# Substitutions in an antibody Fv against ribosome-binding factor A

The target is bacterial ribosome-binding factor A: MPSLRLQRVRELLKREIGEVIRREIPVGESGLITVNEVGVSSDLHSATVFIGILGTDQQKKKGFAQLNHHRKRIQGLVGQAVILKYTPTLRFVLDESIAEGNKVLQIIDELEKSGPNNETTPENH

The starting Fv, numbered sequentially along each chain, is: VH: QVQLVQSGAEVKKPGSSVKVSCKASGGDFIVLILHWVRQAPGQGLEWIGRINAMFDTINYNQKFKGRATITADKSTSTAYMELSSLRSEDTAVYYCARKYIELGRVENYWGQGTLVTVSS VL: QIQLTQSPSSLSASVGDRVTITCSASSSVSSLYWYQQKPGKAPKAWIYYIDSLESGVPSRFSGSGSGTDYTLTISSLQPEDFATYYCQQYSSGPFTFGGGTKVEIK

Modelled complex:
């Protein structure tokens, strides 16, 4: 079982890696890159980042190519954003079998929070 | 260099259960994403379900929900698929397959298959 | 669930022929794969992401398509290409396969 410390590090990395990727790799031709899960070694020196890319297969190819091209930059930016004794070395794994339904709903929810008329909710009578 | 080795063929009676194993070696053990697929004689491929053993997340084809149970043992890098209430229609070769993409390489490897025969 | 219909279910062809296999989805898919299977063997990954060849797959193979309609084409059939080909969608679970297309010697 992962310790509470490992669980906290996982969640921190998941959030911060997601934010860095979102800034560095625009959605455009790369699709929407999401961080679905992060596995961290027990010594905290390596992390496996499970990636989803929402889009067509062409967008998935471009998004994963961008991740590979910018990997060292993303690693460095994550190291600046996450204050740990050692910043884990990142590995990116594209796992297409993760159910996309929950991720799509989360993305829609995030977009609706920033939408112009988010106060106008139809009431069901 | 990744290898998936499955358990041997089994002959089962209707109404019983079978548990097929799939041992992964030669790859990064922390990324254990395995799919189960079957193929009845002379027929096509049918997806049963998958497991991400790192997080114990499991998805089933609804056709097998209630009969199929997918598990994994991370300490031995072995996944299992158990099918209960066997019928003659469950006679098939059962495959495990490892599928994911890492750093521009594709991991898509299949085990050798396990023949399960259901007959009286 | 997304149904994949492959056509034809079987075909006979001669060495050197151009062969086209289709895979039609019941609803739009964004991820489609192709597999080659020879008798008595496990399937082999053949084409990923619609049109990207797996390592070691000859350049006479190609894939194309979008939305609901996809094809695998062999530009000049060779003796080692006689096999059954399956498509698989990876957009929505269950991750279904097509029924297969058997390519046989004429």
């Amino acid at each position: 079982m992962p310790s509470l410390r490992l669980q906290r590090v996982r969640e921190l990395l998941k959030r911060e890696i997601g934010e860095v990727i979102r800034r560095e790799i625009p959605v455009g031709e790369s699709g929407l890159i999401t961080v679905n899960e992060v596995g961290v070694s027990s010594d905290l020196h390596s992390a496996t980042v499970f990636i989803g890319i929402l889009g067509t297969d062409q967008q998935k190819k471009k998004g994963f190519a961008q991740l590979n091209h910018h990997r060292k930059r993303i690693q460095g930016l994550v190291g600046q954003a996450v204050i740990l004794k050692y910043t884990p070395t990142l590995r990116f794994v594209l796992d297409e079998s993760i159910a996309e339904g929950n991720k799509v709903l989360q993305i829609i929810d995030e977009l609706e929070k920033s939408g112009p008329n988010n106060e106008t909710t139809p009431e069901n009578h | 260099q990744v290898q998936l080795v499955q358990s041997g063929a089994e002959v089962k009676k209707p109404g019983s259960s079978v548990k097929v194993s799939c041992k992964a070696s030669g790859g990064d053990f922390i990324v254990l994403i395995l799919h189960w697929v079957r193929q009845a004689p002379g027929q096509g491929l049918e997806w049963i379900g998958r497991i991400n053993a790192m997080f114990d997340t499991i998805n089933y084809n609804q056709k097998f929900k209630g009969r199929a149970t997918i598990t994994a043992d991370k300490s031995t890098s072995t996944a299992y698929m158990e099918l209960s209430s066997l019928r003659s229609e469950d006679t098939a070769v059962y495959y495990c397959a490892r599928k994911y993409i890492e750093l521009g390489r594709v991991e898509n490897y299949w085990g050798q298959g396990t023949l399960v025969t259901v007959s009286s | 669930q997304i149904q994949l219909t492959q056509s034809p279910s079987s075909l006979s062809a001669s060495v050197g022929d151009r062969v086209t296999i289709t895979c039609s989805a019941s609803s739009s898919v964004s991820s489609l794969y192709w597999y080659q299977q020879k008798p008595g063997k496990a399937p082999k990954a053949w084409i990923y992401y619609i049109d990207s060849l797996e390592s070691g797959v000859p350049s006479r193979f190609s894939g194309s398509g979008s939305g609901t309609d996809y094809t695998l084409t062999i530009s000049s059939l060779q003796p080692e290409d006689f096999a059954t080909y399956y498509c698989q969608q990876y957009s929505s679970g269950p991750f279904t396969f097509g029924g297969g297309t058997k390519v046989e010697i004429k």

Every structure and every effect on binding described here comes from computation, not experiment.

## Aromatic and charged contacts

Step 1. If light Y90K is made, the Fv is predicted to bind worse than the starting design. The tyrosine rests against target E96 and S97, whereas the lysine cannot be placed reliably. A long, positively charged side chain may suit this site poorly, despite the acid nearby.

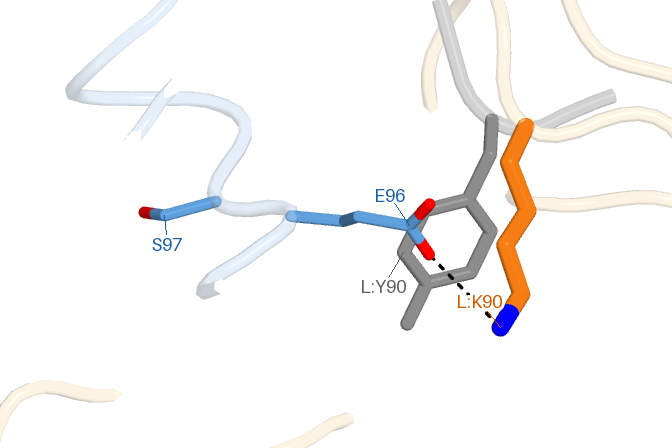
Light Y90K beside target E96 and S97, with the old side chain gray, the new one orange and target residues blue. Here and below, any dashes link polar atoms that lie close in one sampled model; only those that persist from model to model count as bonds in the text.

Step 2. When heavy F55K is modeled, the complex is destabilized. The phenylalanine lies across target strand residues E37, V38, G39 and F50, while the lysine's position is uncertain. A flat, nonpolar ring probably covers this surface better than a flexible, charged chain.

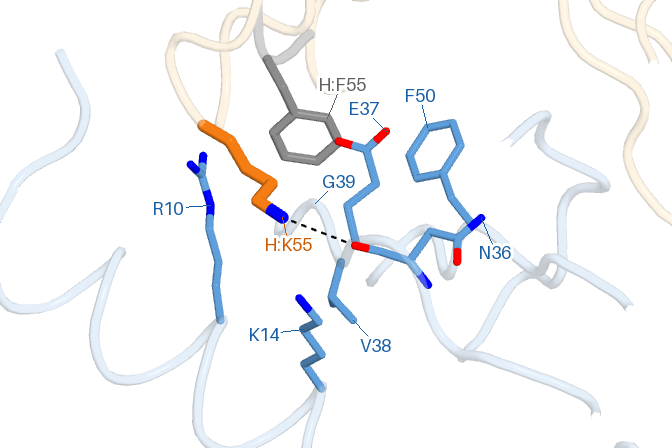
Heavy F55K with target residues including E37, V38, G39 and F50.

Step 3. According to the prediction, heavy D28Y makes the Fv far worse at holding the target. The aspartate forms a salt bridge with target R91, which a neutral tyrosine cannot reproduce. Lost charge or added bulk could be responsible, but there is no dependable placement of the ring to decide between them. The starting design remains the running best.

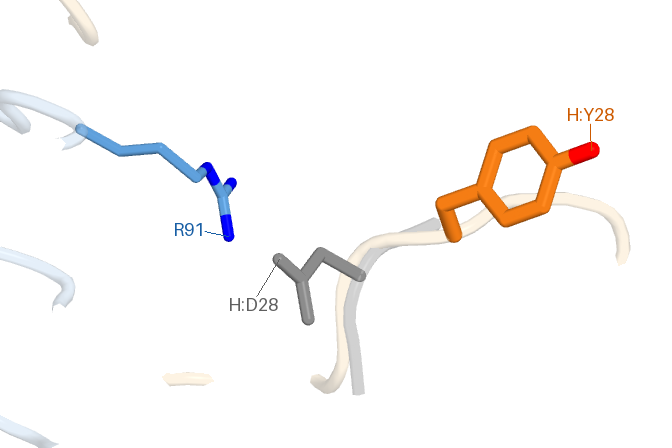
Heavy D28Y near target R91, with the variant laid onto the earlier design's pose.

## Around target R91, D57 and S97

Step 4. In silico, the heavy I30E variant's affinity improves over the running best. The isoleucine only grazes target T48 and R91. The glutamate touches these and target S41 just as lightly, and heavy I33 loses contact with target F50. The contacts explain little, although an acid near an arginine plausibly adds electrostatic attraction. The substitution is carried forward.

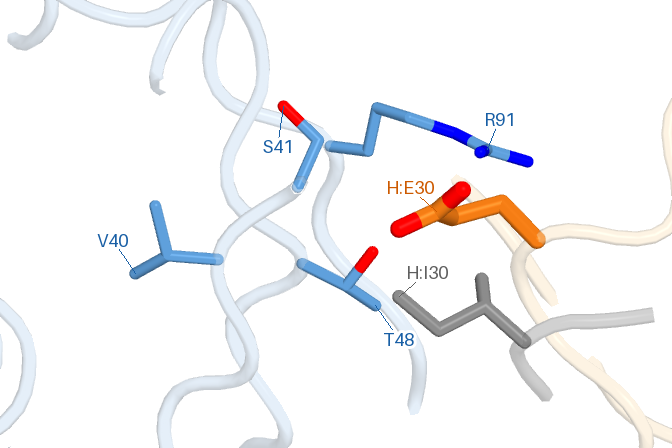
Heavy I30E with target V40, S41, T48 and R91.

Step 5. If light I50A is made, the Fv is expected to bind better. Both side chains sit against target D57, so the gain may come from removing a branched, hydrophobic group beside a charge. Elsewhere, heavy F55 gains contact with target R10, while heavy L103 loses a backbone hydrogen bond to target F92. The salt bridge from heavy D28 to target R91 also disappears, suggesting that its loss alone does not explain step 3. This variant becomes the running best.

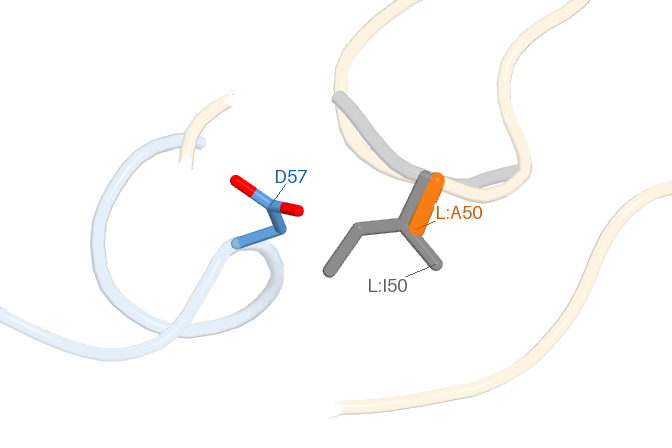
Light I50A beside target D57, with the old binder laid onto the new pose.

Step 6. When light G93I is modeled, the stability of the complex is essentially unaffected. The glycine has no consistent contact with the target, and the isoleucine merely brushes target S97, apparently burying too little surface to matter. Glycine stays.

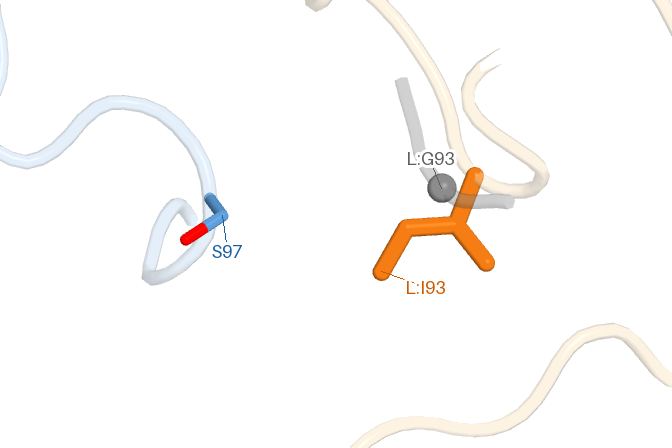
Light G93I near target S97.

Step 7. According to the prediction, heavy N59S leaves the Fv about as good at holding the target. The asparagine's marginal contact with target S97 is absent with serine. Heavy E102 gains packing against target R91, while heavy Y100 loses its hydrogen bond to that residue and heavy F55 leaves target R10. These shifts seem to be minor or to cancel, and asparagine is retained.

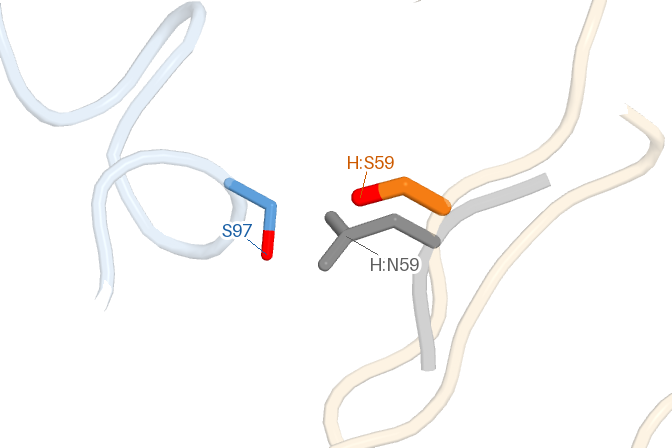
Heavy N59S near target S97.

Step 8. In silico, the light A50R variant's affinity is on par with the running best. Arginine keeps the contact with target D57 and reaches target Q58, but forms no salt bridge. Since so large a residue is tolerated, the earlier isoleucine's drawback is more likely its shape or hydrophobicity than its size. Alanine stays.

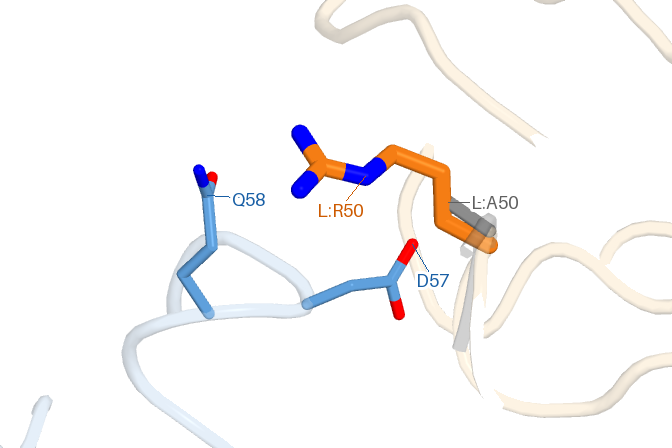
Light A50R with target D57 and Q58.

## Light CDR3 and the target loop at E96 to I98

Step 9. If light Y90S is made, the Fv is predicted to bind better. Serine contacts target E96, as the tyrosine does in the running best. Elsewhere, heavy D28 regains its salt bridge with target R91, heavy V31 meets target V93, and heavy W47 meets target I98. In exchange, hydrogen bonds from heavy R50 to target S97 and from heavy Y100 to target R91 are lost, as is the packing of light Y49 against target E96.

A small polar residue may let the partners settle together in a way that neither tyrosine nor lysine allows. The result of step 1 therefore need not mean that the ring is required. Serine is carried forward.

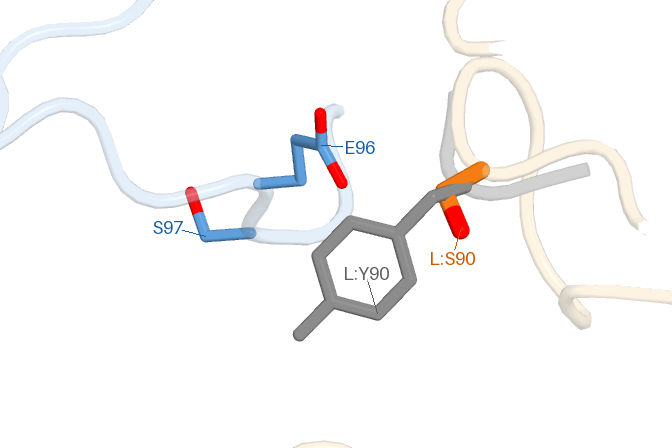
Light Y90S with target E96 and S97.

Step 10. When light G93Y is modeled, the complex is about as stable as before. The glycine now lightly touches target I98, and the tyrosine skims both target S97 and I98. Meanwhile, heavy W47, heavy N59 and light F95 all lose their packing against target I98. The ring appears to rearrange contacts without net benefit, so it is not kept.

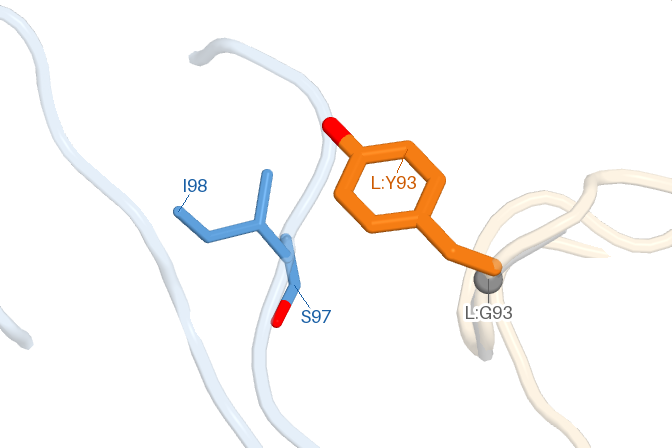
Light G93Y with target S97 and I98.

## Backbone contacts and neighboring surfaces

Step 11. According to the prediction, light L32N makes the Fv no better or worse at holding the target. Both residues hydrogen-bond to target D57 through their own backbone, which probably explains why the side chain matters little. The salt bridge from heavy D28 to target R91 is lost without an evident penalty. Leucine stays.

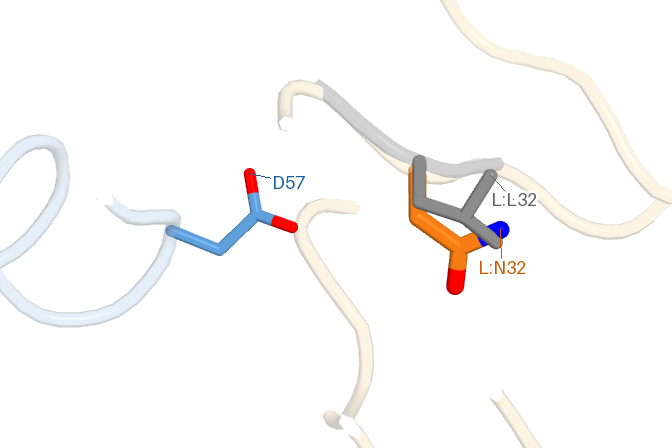
Light L32N beside target D57.

Step 12. In silico, the heavy M54T variant's affinity roughly matches that of the running best. Methionine lies against target G39 and F50, whereas the shorter threonine makes no lasting contact. Neighboring heavy F55 covers both target residues too, which may make the methionine dispensable. The substitution is not adopted.

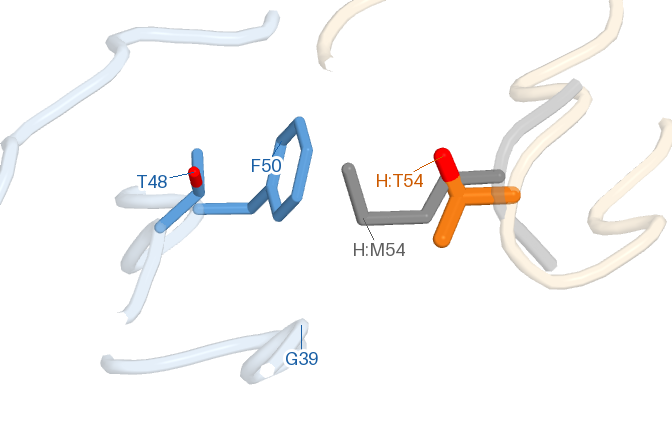
Heavy M54T with target G39, T48 and F50.

Step 13. If light S30W is made, the Fv is expected to bind far worse. The serine hydrogen-bonds to target K60 and to the backbone of target G55, and it nestles against target T56. Tryptophan only leans on target K60. Hydrogen bonds from light S31 to target K60 and from light D51 to target Q58 also break, and heavy V31 leaves target F50.

Heavy L103 gains contacts with target L67 and F92, including a backbone hydrogen bond to the latter, but these do not compensate. The bulky indole probably disrupts a close-fitting polar network. Serine is retained.

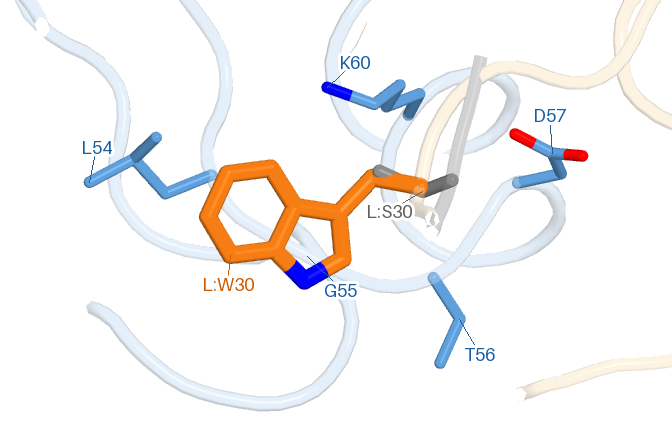
Light S30W with target residues including G55, T56, D57 and K60.

Step 14. When heavy L103Y is modeled, the stability of the complex hardly changes. Leucine and tyrosine both rest against N68 in a target helix, so the ring and its hydroxyl seem to add nothing useful. Leucine stays.

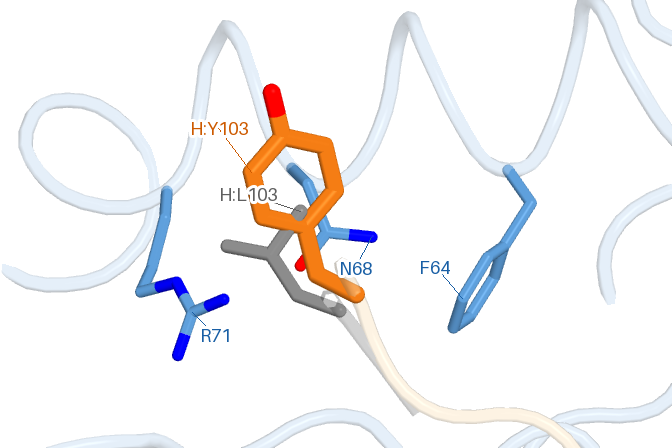
Heavy L103Y with target F64, N68 and R71.

## The interface as a whole

The best design in the series is heavy I30E + light I50A + light Y90S, and it is predicted to bind far better than the starting Fv.

Its sequence is: VH: QVQLVQSGAEVKKPGSSVKVSCKASGGDFEVLILHWVRQAPGQGLEWIGRINAMFDTINYNQKFKGRATITADKSTSTAYMELSSLRSEDTAVYYCARKYIELGRVENYWGQGTLVTVSS VL: QIQLTQSPSSLSASVGDRVTITCSASSSVSSLYWYQQKPGKAPKAWIYYADSLESGVPSRFSGSGSGTDYTLTISSLQPEDFATYYCQQSSSGPFTFGGGTKVEIK

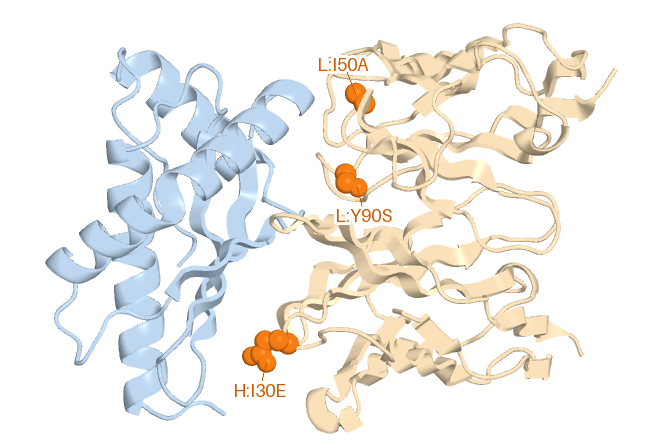
The final complex, with the target pale blue, the binder pale orange and the side chains that differ from the start as orange spheres.

On the target's strands, the predictions favor nonpolar cover with acids alongside: an aromatic ring at heavy 55 over target E37 to G39 and F50, and acidic side chains at heavy 28 and 30 near target R91. In the final model, heavy E102 also pairs with target R91, and heavy I101 lies against target F64 and L94, although no step tests either position.

On the light chain, they favor small polar residues facing the target's loops: serine at light 30 for hydrogen bonds to target G55 and K60, and serine at light 90 beside target E96. At light 50, next to target D57, alanine is preferred to isoleucine, and arginine does about as well as alanine.

The choices to avoid are bulky aromatics at heavy 28 or light 30, which carry the largest predicted penalties, and lysine at heavy 55 or light 90. The substitutions tried at heavy 54, 59 and 103 and at light 32 and 93 are tolerated but bring no predicted gain.